Recognition of a hemerythrin-like domain-containing protein by a helical minibinder

The target was a hemerythrin-like domain-containing protein, represented by this sequence: MAEVIWDNSLLIGVGLIDDQHKIWIDKFNKLASAVECRQGPYQISQTLSFLIDYTDLHFSTEEKHMAASSYHGLAAHKKKHDDLKDTLNELVRDYNEEGAYNALADHINNFLAKWLIDHIKQTDQKFGAFLREKKIEIKE

The starting design was a 68-residue minibinder: SPSGRRRERLERIIRRLEAKIEEAREALIDVIENGDPDDEETQEEIEDIIERLAFFMGLLVIKRSLLN

Folding the sequences together gives this model.
Amino acid sequence: MAEVIWDNSLLIGVGLIDDQHKIWIDKFNKLASAVECRQGPYQISQTLSFLIDYTDLHFSTEEKHMAASSYHGLAAHKKKHDDLKDTLNELVRDYNEEGAYNALADHINNFLAKWLIDHIKQTDQKFGAFLREKKIEIKE
Amino acid sequence: SPSGRRRERLERIIRRLEAKIEEAREALIDVIENGDPDDEETQEEIEDIIERLAFFMGLLVIKRSLLN
């Protein structure tokens, strides 16, 4: 069953963003647990909302710092963020309007868990490497 | 009907995903045919399009499985 366990292979080397990744994984795991345990529709909808709100905050934080550091990969990175947000918004609407447990569970287990890990390792770590190469420090 | 509305919404989502996949495939063909394969910007663009294809194809597999 989908659970993302934090380990240091997920570090990008930027304290603020690494902390946000840990919180983001926690929000994902809370949603995955609520669905796996078949908690009520209200609880599942609430944990889904927490994940989506935090995803928006986290993506905005990354995009802000990418712009401030003149990161060449900002446009491609933002497009990946926007695609996921569109997918999450569709998922939230489908769940809230129809109580589509199977669709939500399939998305969590067969798509979102893998996407989250891959995004951190394949995309966010490139930004971390850019900052180290340019000797740029992210300030809160 | 609720099941009818759900199936119609799902089919609409699938059609949109199929359109995004087709658009990305056409973009990939264009970059491969017209780009310089040794240019770093061209290589990055190809990688980005392939990642977008994988994203939408992964979603499409999930959505199609819900019809069956």

Every structure and binding outcome described here came from computation, not measurement.

The design lay against the target's helices with two helices of its own. From helix 1, Arg9 formed salt bridges with target Asp94, Glu97 and Glu98, Arg16 paired with target Glu90, and Arg6 rested against Glu98. On helix 2, Asp48 and Glu51 paired with target Lys80. Farther along, Phe55 lay against target Asp83, Leu84, Phe111 and Trp115, while Leu59 and Ile62 also met Phe111 and Leu66 touched Ala103. Throughout, residues numbered above 68 belong to the target, and the others to the binder.

1. The mutant P37L/I62L was predicted to weaken binding relative to the starting design. Pro37 lay in a loop without lasting target contact, whereas Ile62 had rested on target Asn110 and Phe111. The mutant could not be placed reliably, so loosening the loop and reshaping the contact both remained possible causes.

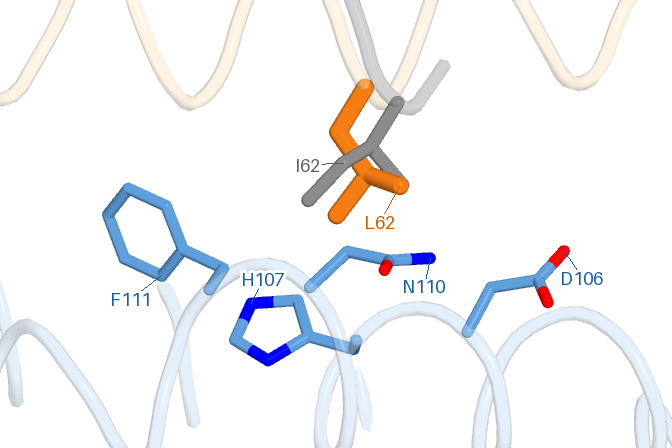
I62L beside target Asn110 and Phe111, with the old side chain in gray, the new one in orange and target residues in blue. Here and below, any dashes link polar atoms that lie close in one sampled model; the text counts only contacts that most of the models share.

2. R16K with F56R was expected to hurt. Arg16 had paired with target Glu90, and Phe56 had lain against target Asp83. Although both new side chains could in principle pair with these acids, no dependable binding mode emerged, suggesting that complementary charge alone was not enough.

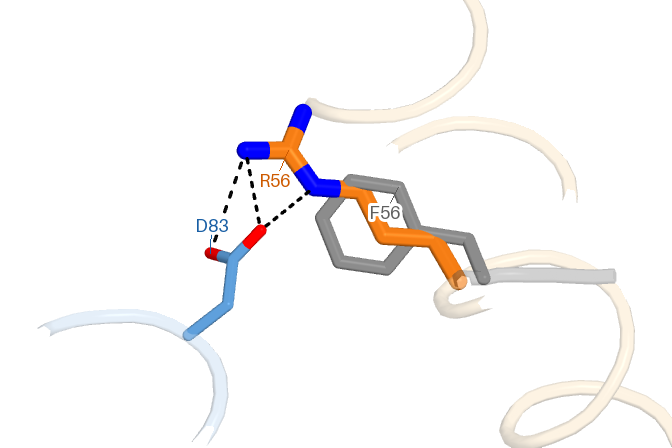
F56R next to target Asp83.

3. Combining R16F and E44L was predicted to be deleterious. Phenylalanine could not replace the salt bridge from Arg16 to target Glu90, while Glu44 on helix 2 had only grazed target His72. The lost charge pair was a plausible cause, but the mutant's position on the target was uncertain.

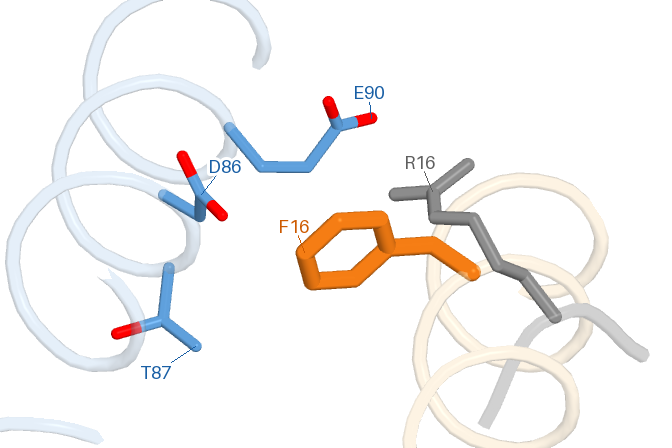
R16F with target Asp86, Thr87 and Glu90.

4. The triple mutant I13H/G58F/L59F was expected to be a weaker binder. Ile13 had lightly touched target Glu90 and Asp94, Gly58 had brushed Phe111, and Leu59 had fitted against Thr87 and Phe111. Two adjacent aromatic rings may have crowded this surface, though there was no trustworthy model to confirm it.

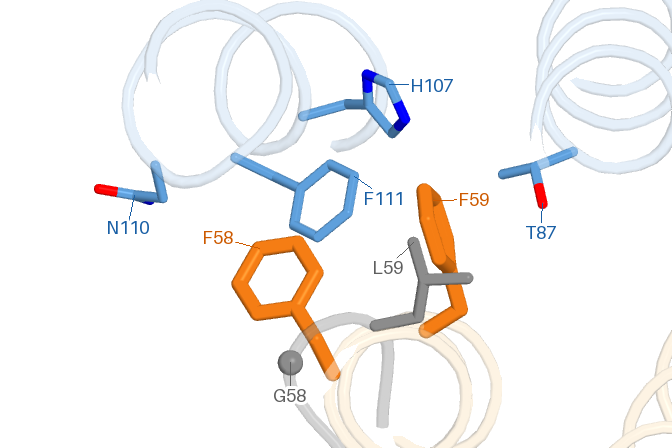
L59F and G58F near target Thr87, His107 and Phe111.

5. P2K, E44Q and L59R together were predicted to weaken binding. Pro2, near the chain's start, and Glu44 had made little or no contact. No clear complex emerged, but suspicion fell on Arg59, which put a charge where leucine had offered a nonpolar surface to target Thr87 and Phe111.

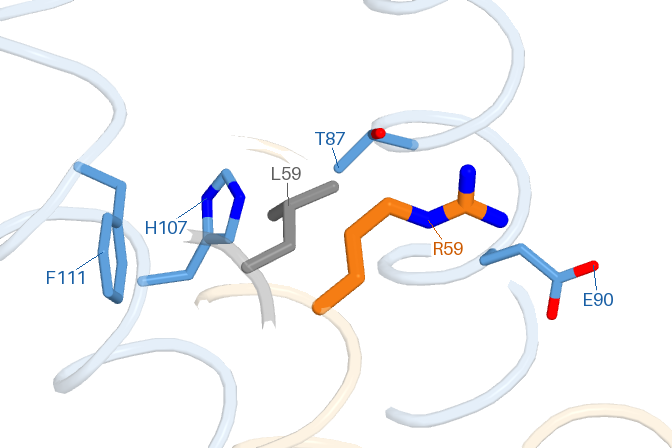
L59R among target Thr87, Glu90, His107 and Phe111.

6. E51D with I62L was predicted to strengthen binding, and this mutant became the current lead. The shorter Asp51 kept the salt bridge to target Lys80, while Leu62 lay against target Asp106 and His107 in place of Asn110 and Phe111. I62L had fared differently alongside P37L, so the accompanying mutation evidently mattered, and neither change could take sole credit.

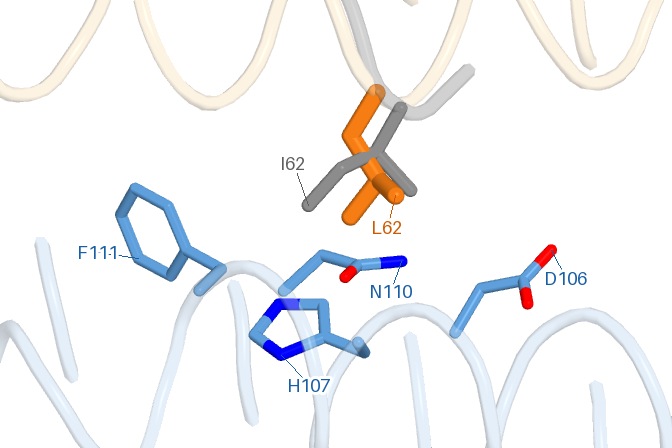
I62L with target Asp106, His107, Asn110 and Phe111.

7. The helix 1 mutations R5K and I13R were expected to hurt the current lead. Arg5 had had no regular partner, and Ile13 had leaned on target Glu90. Arginine seemed chemically suited to that acidic neighborhood, but the mutant had no reliable placement, and the earlier contacts did not explain the result.

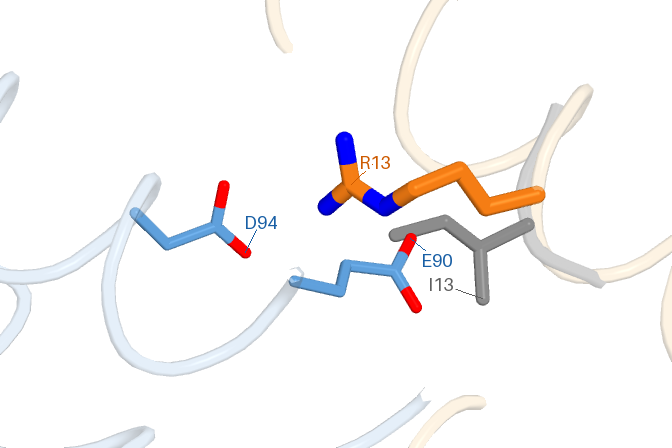
I13R overlaid on the earlier design's pose, near target Glu90 and Asp94.

8. The mutant L60V/K63D/L66E was expected to be a much stronger binder and became the current lead. Near the end of helix 2, Asp63 formed a hydrogen bond with target His107, which lysine had only skimmed. Glu66 retained the contact with target Ala103 despite approaching the like-charged Asp106, and position 60 stayed out of contact. Elsewhere, Arg6 gained a salt bridge to Asp94, Asp48 settled against Lys80, and Leu62 exchanged Asp106 for Phe111. The gain may have reflected better seating of both helices, but could not be assigned to one mutation.

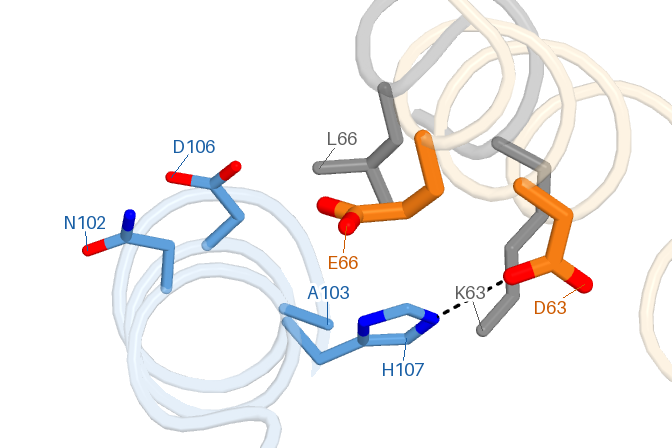
L66E and K63D beside target Ala103, Asp106 and His107.

9. R52K, joined by the reversions L62I and E66L, was predicted to be deleterious. The binder adopted a different pose. Lys52 kept the salt bridge to target Asp83 but left Lys79, Ile62 met Ala103, Leu104 and His107 without reaching Phe111, and Leu66 moved to Tyr101. Removing the like-charge encounters at positions 52 and 66 apparently did not compensate for the rearrangement.

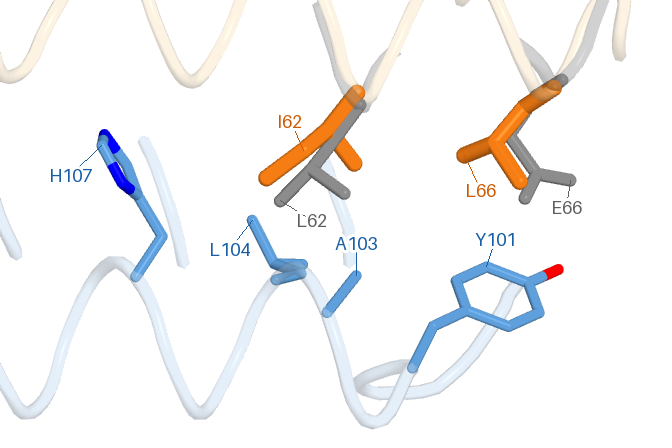
L62I and E66L near target Tyr101, Ala103, Leu104 and His107, with the old binder overlaid on the new pose.

10. R6H, R9Y and D63Y were predicted to weaken binding greatly. Both arginines had formed salt bridges with target Asp94, and Asp63 had hydrogen-bonded to His107. The mutant found no convincing orientation, probably because ring side chains replaced charged contacts on both helices at once.

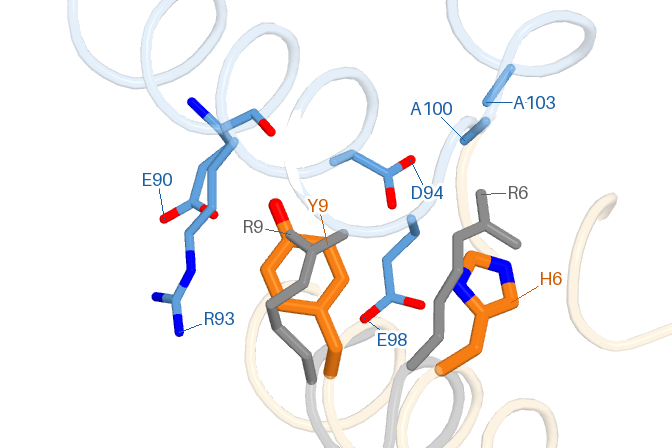
R9Y and R6H overlaid on the earlier design's pose, with target Arg93, Asp94 and Glu98.

11. E41K with F55D was expected to hurt severely. Position 41 lost only a glancing contact with target His72. Asp55, however, traded the ring's packing against target Asp83, Leu84, Phe111 and Trp115 for a hydrogen bond to Trp115. Stripping water from a carboxylate in a largely nonpolar site is costly, making this the likelier cause.

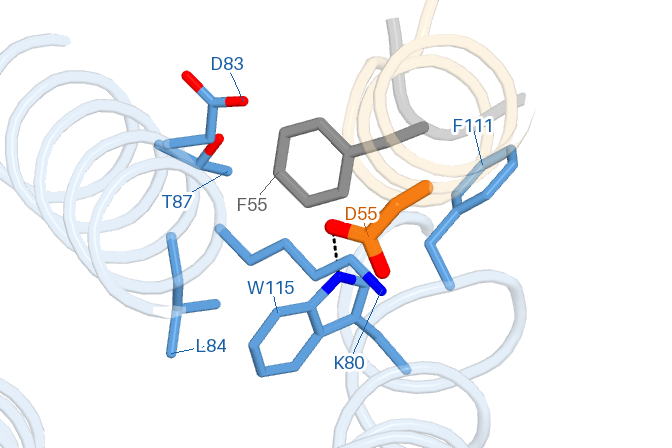
F55D among target Asp83, Leu84, Phe111 and Trp115.

12. The pair I13R and A54E was predicted to be neutral and was not retained. Arg13 still lay against target Glu90 and added salt bridges to Glu90 and Asp94, while Arg6 and Arg9 gained contacts with Glu98. Position 54 remained without a partner. These gains may have been offset on helix 2, where Asp63 lost target His107 and Glu66 left Ala103.

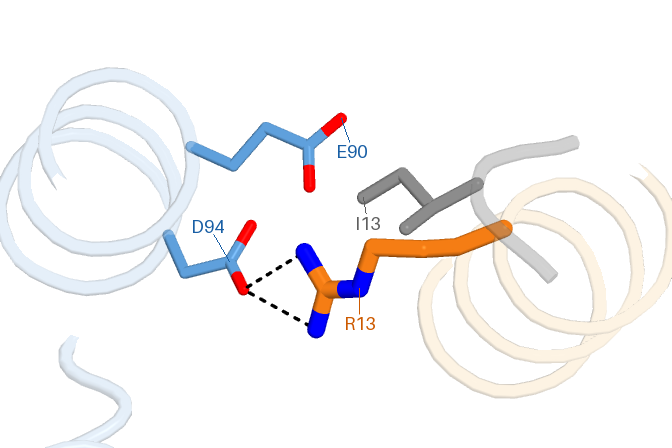
I13R facing target Glu90 and Asp94.

13. The mutant I13Y/D51V was expected to be a far weaker binder. Valine could not reproduce the salt bridge from Asp51 to target Lys80, and tyrosine added bulk where Ile13 had met Glu90. Either could have contributed, and the modelled complex was too uncertain to distinguish them.

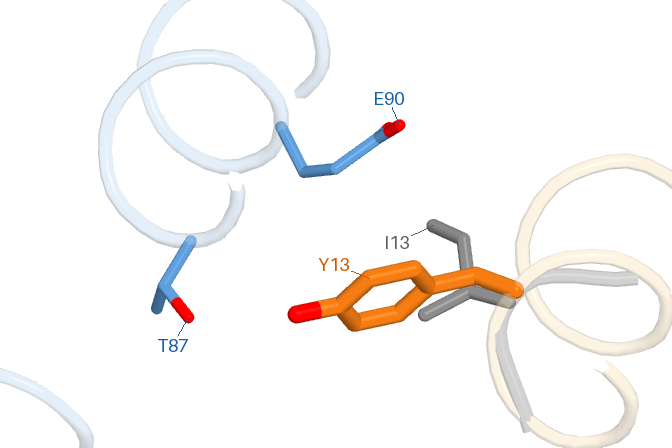
I13Y overlaid on the earlier design's pose, beside target Thr87 and Glu90.

14. P2L and K20M were predicted to leave binding about unchanged and were set aside. Position 2 still lacked a partner, and Met20 on helix 1 grazed target Asp83 as lysine had. Arg52 stopped resting on target Lys79, at no evident net cost.

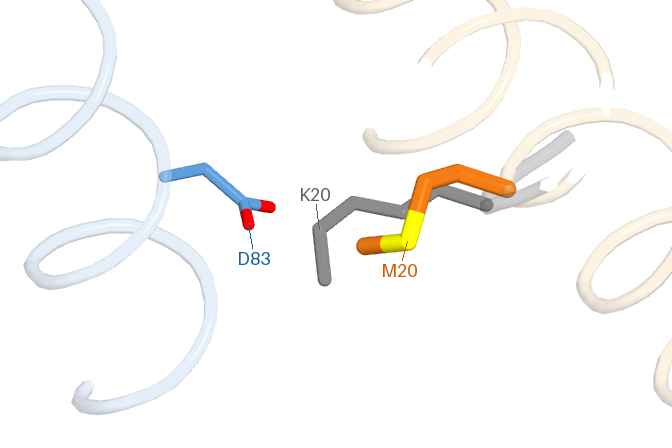
K20M near target Asp83.

15. G4P with I13R was predicted to be beneficial, and the mutant became the current lead. As in mutant 12, Arg13 added salt bridges to target Glu90 and Asp94, and Arg6 and Arg9 engaged Glu98 more fully. Arg6 also settled against Asp94. Asp63 again lost its hydrogen bond, and Glu66 withdrew from Ala103 and Asp106. Pro4 made no lasting contact, but may have stiffened the start of helix 1. Given mutants 7 and 12, any benefit of Arg13 appeared to depend on the surrounding sequence.

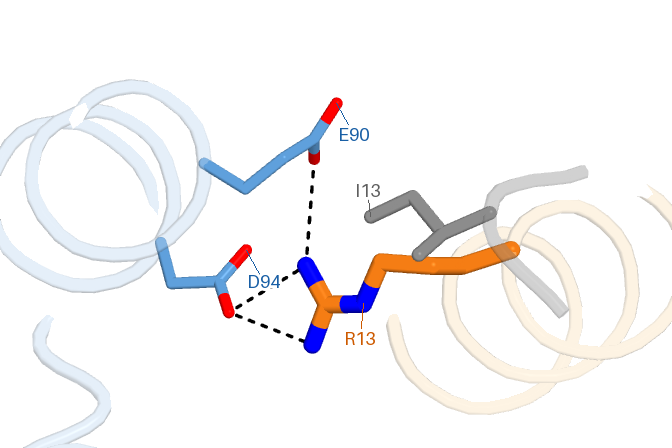
I13R alongside target Glu90 and Asp94.

16. E41D and I50R, both on helix 2, were predicted to be strongly deleterious. Position 41 brushed target His72 before and after, and position 50 had no regular partner in either form. The contacts did not account for so large a loss.

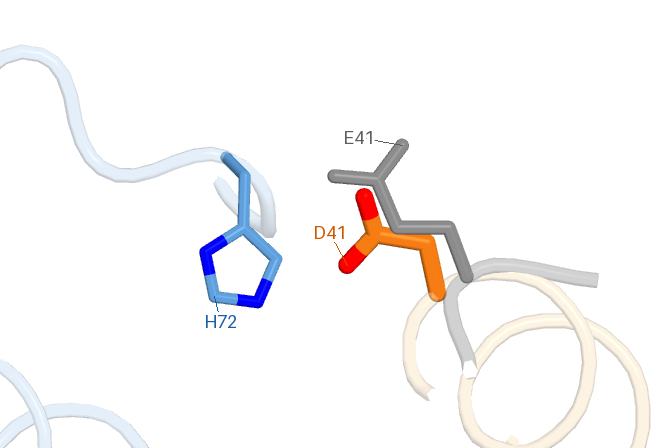
E41D beside target His72.

17. The combination E47Y/F55V/L62S was expected to hurt greatly. Tyr47 lost the glutamate's salt bridge to target Lys126, and the binder shifted. Val55 met Thr87, His107 and Phe111, abandoning Asp83, Leu84 and Trp115, while Ser62 merely skimmed Ala103 instead of covering His107 and Phe111. Shrinking two nonpolar anchors and removing a charge pair probably undermined the original fit.

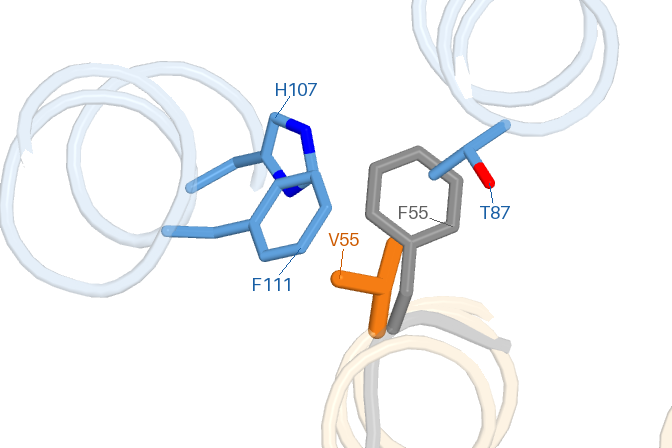
F55V with target Thr87, His107 and Phe111, the old binder overlaid on the new pose.

18. R13Q, E18Q and L62I were predicted to weaken binding. Gln13 still touched target Glu90 but lacked the arginine's salt bridges, and Arg6 lost its bridge to Glu98. Position 18 made no steady contact, and Ile62 kept His107 and Phe111 while adding Asn110. Reduced charge pairing along helix 1 was thus the most plausible explanation.

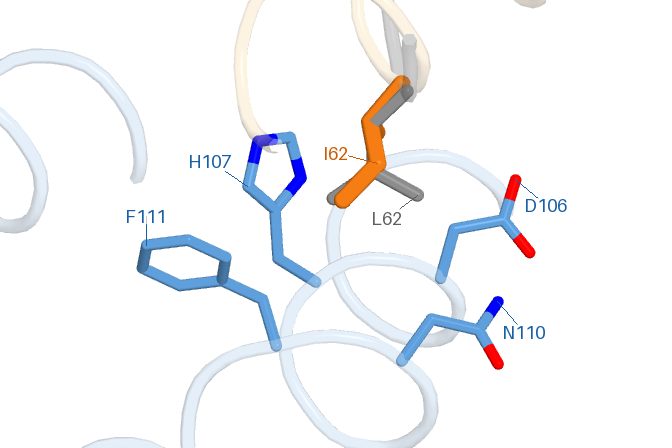
L62I near target His107, Asn110 and Phe111.

19. I29A with T42V was predicted to be neutral, leaving the current lead in place. Neither position, on helix 1 and helix 2 respectively, engaged the target before or after, consistent with their tolerating these changes.

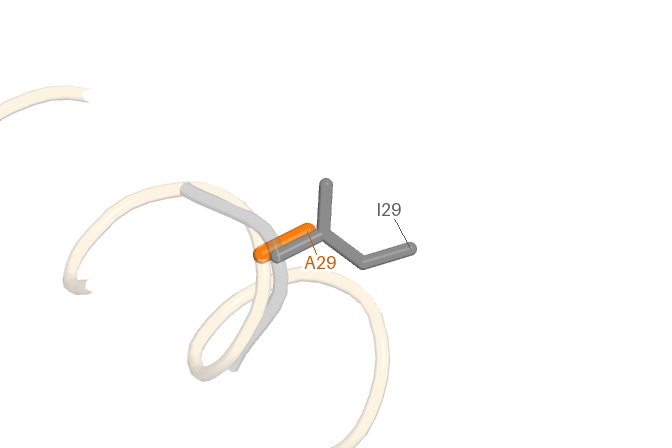
I29A, with no target residue near enough to be drawn.

The best design was mutant 15, which carried G4P, I13R, E51D, L60V, I62L, K63D and L66E. Its interface was modelled with confidence, and it was expected to be a much stronger binder than the starting design.

Its sequence was: SPSPRRRERLERRIRRLEAKIEEAREALIDVIENGDPDDEETQEEIEDIIDRLAFFMGLVVLDRSELN

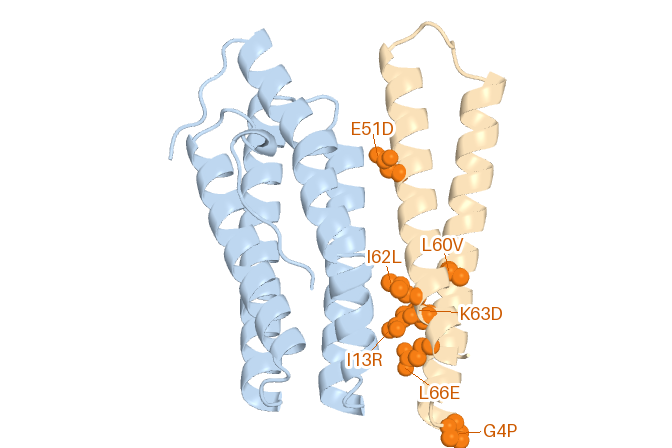
The final complex, with the target in pale blue, the binder in pale orange and side chains that differ from the start as orange spheres.

The predictions favored a nonpolar center flanked by complementary charges. On helix 1, they favored arginines at positions 6, 9, 13 and 16, facing target Glu90, Asp94, Glu97 and Glu98. On helix 2, the preferred design offered acids at positions 47, 48 and 51 to target Lys126 and Lys80, with Arg52 pairing with Asp83 and Glu44 hydrogen-bonding to His72. At the center, it placed the aromatic Phe55 against target Leu84, Phe111 and Trp115, supported by Phe56 on Asp83 and by leucines at 59 and 62 around Phe111. Acids at 63 and 66 arrived with a large predicted gain, although their direct contacts did not persist.

Because mutations were always combined, these preferences remained inferences. The predictions disfavored mutants that put charged or smaller side chains at the nonpolar anchors, added bulk at 58 and 59, or removed the flanking salt bridges, and they gave no assurance that a position outside the interface was safe to change.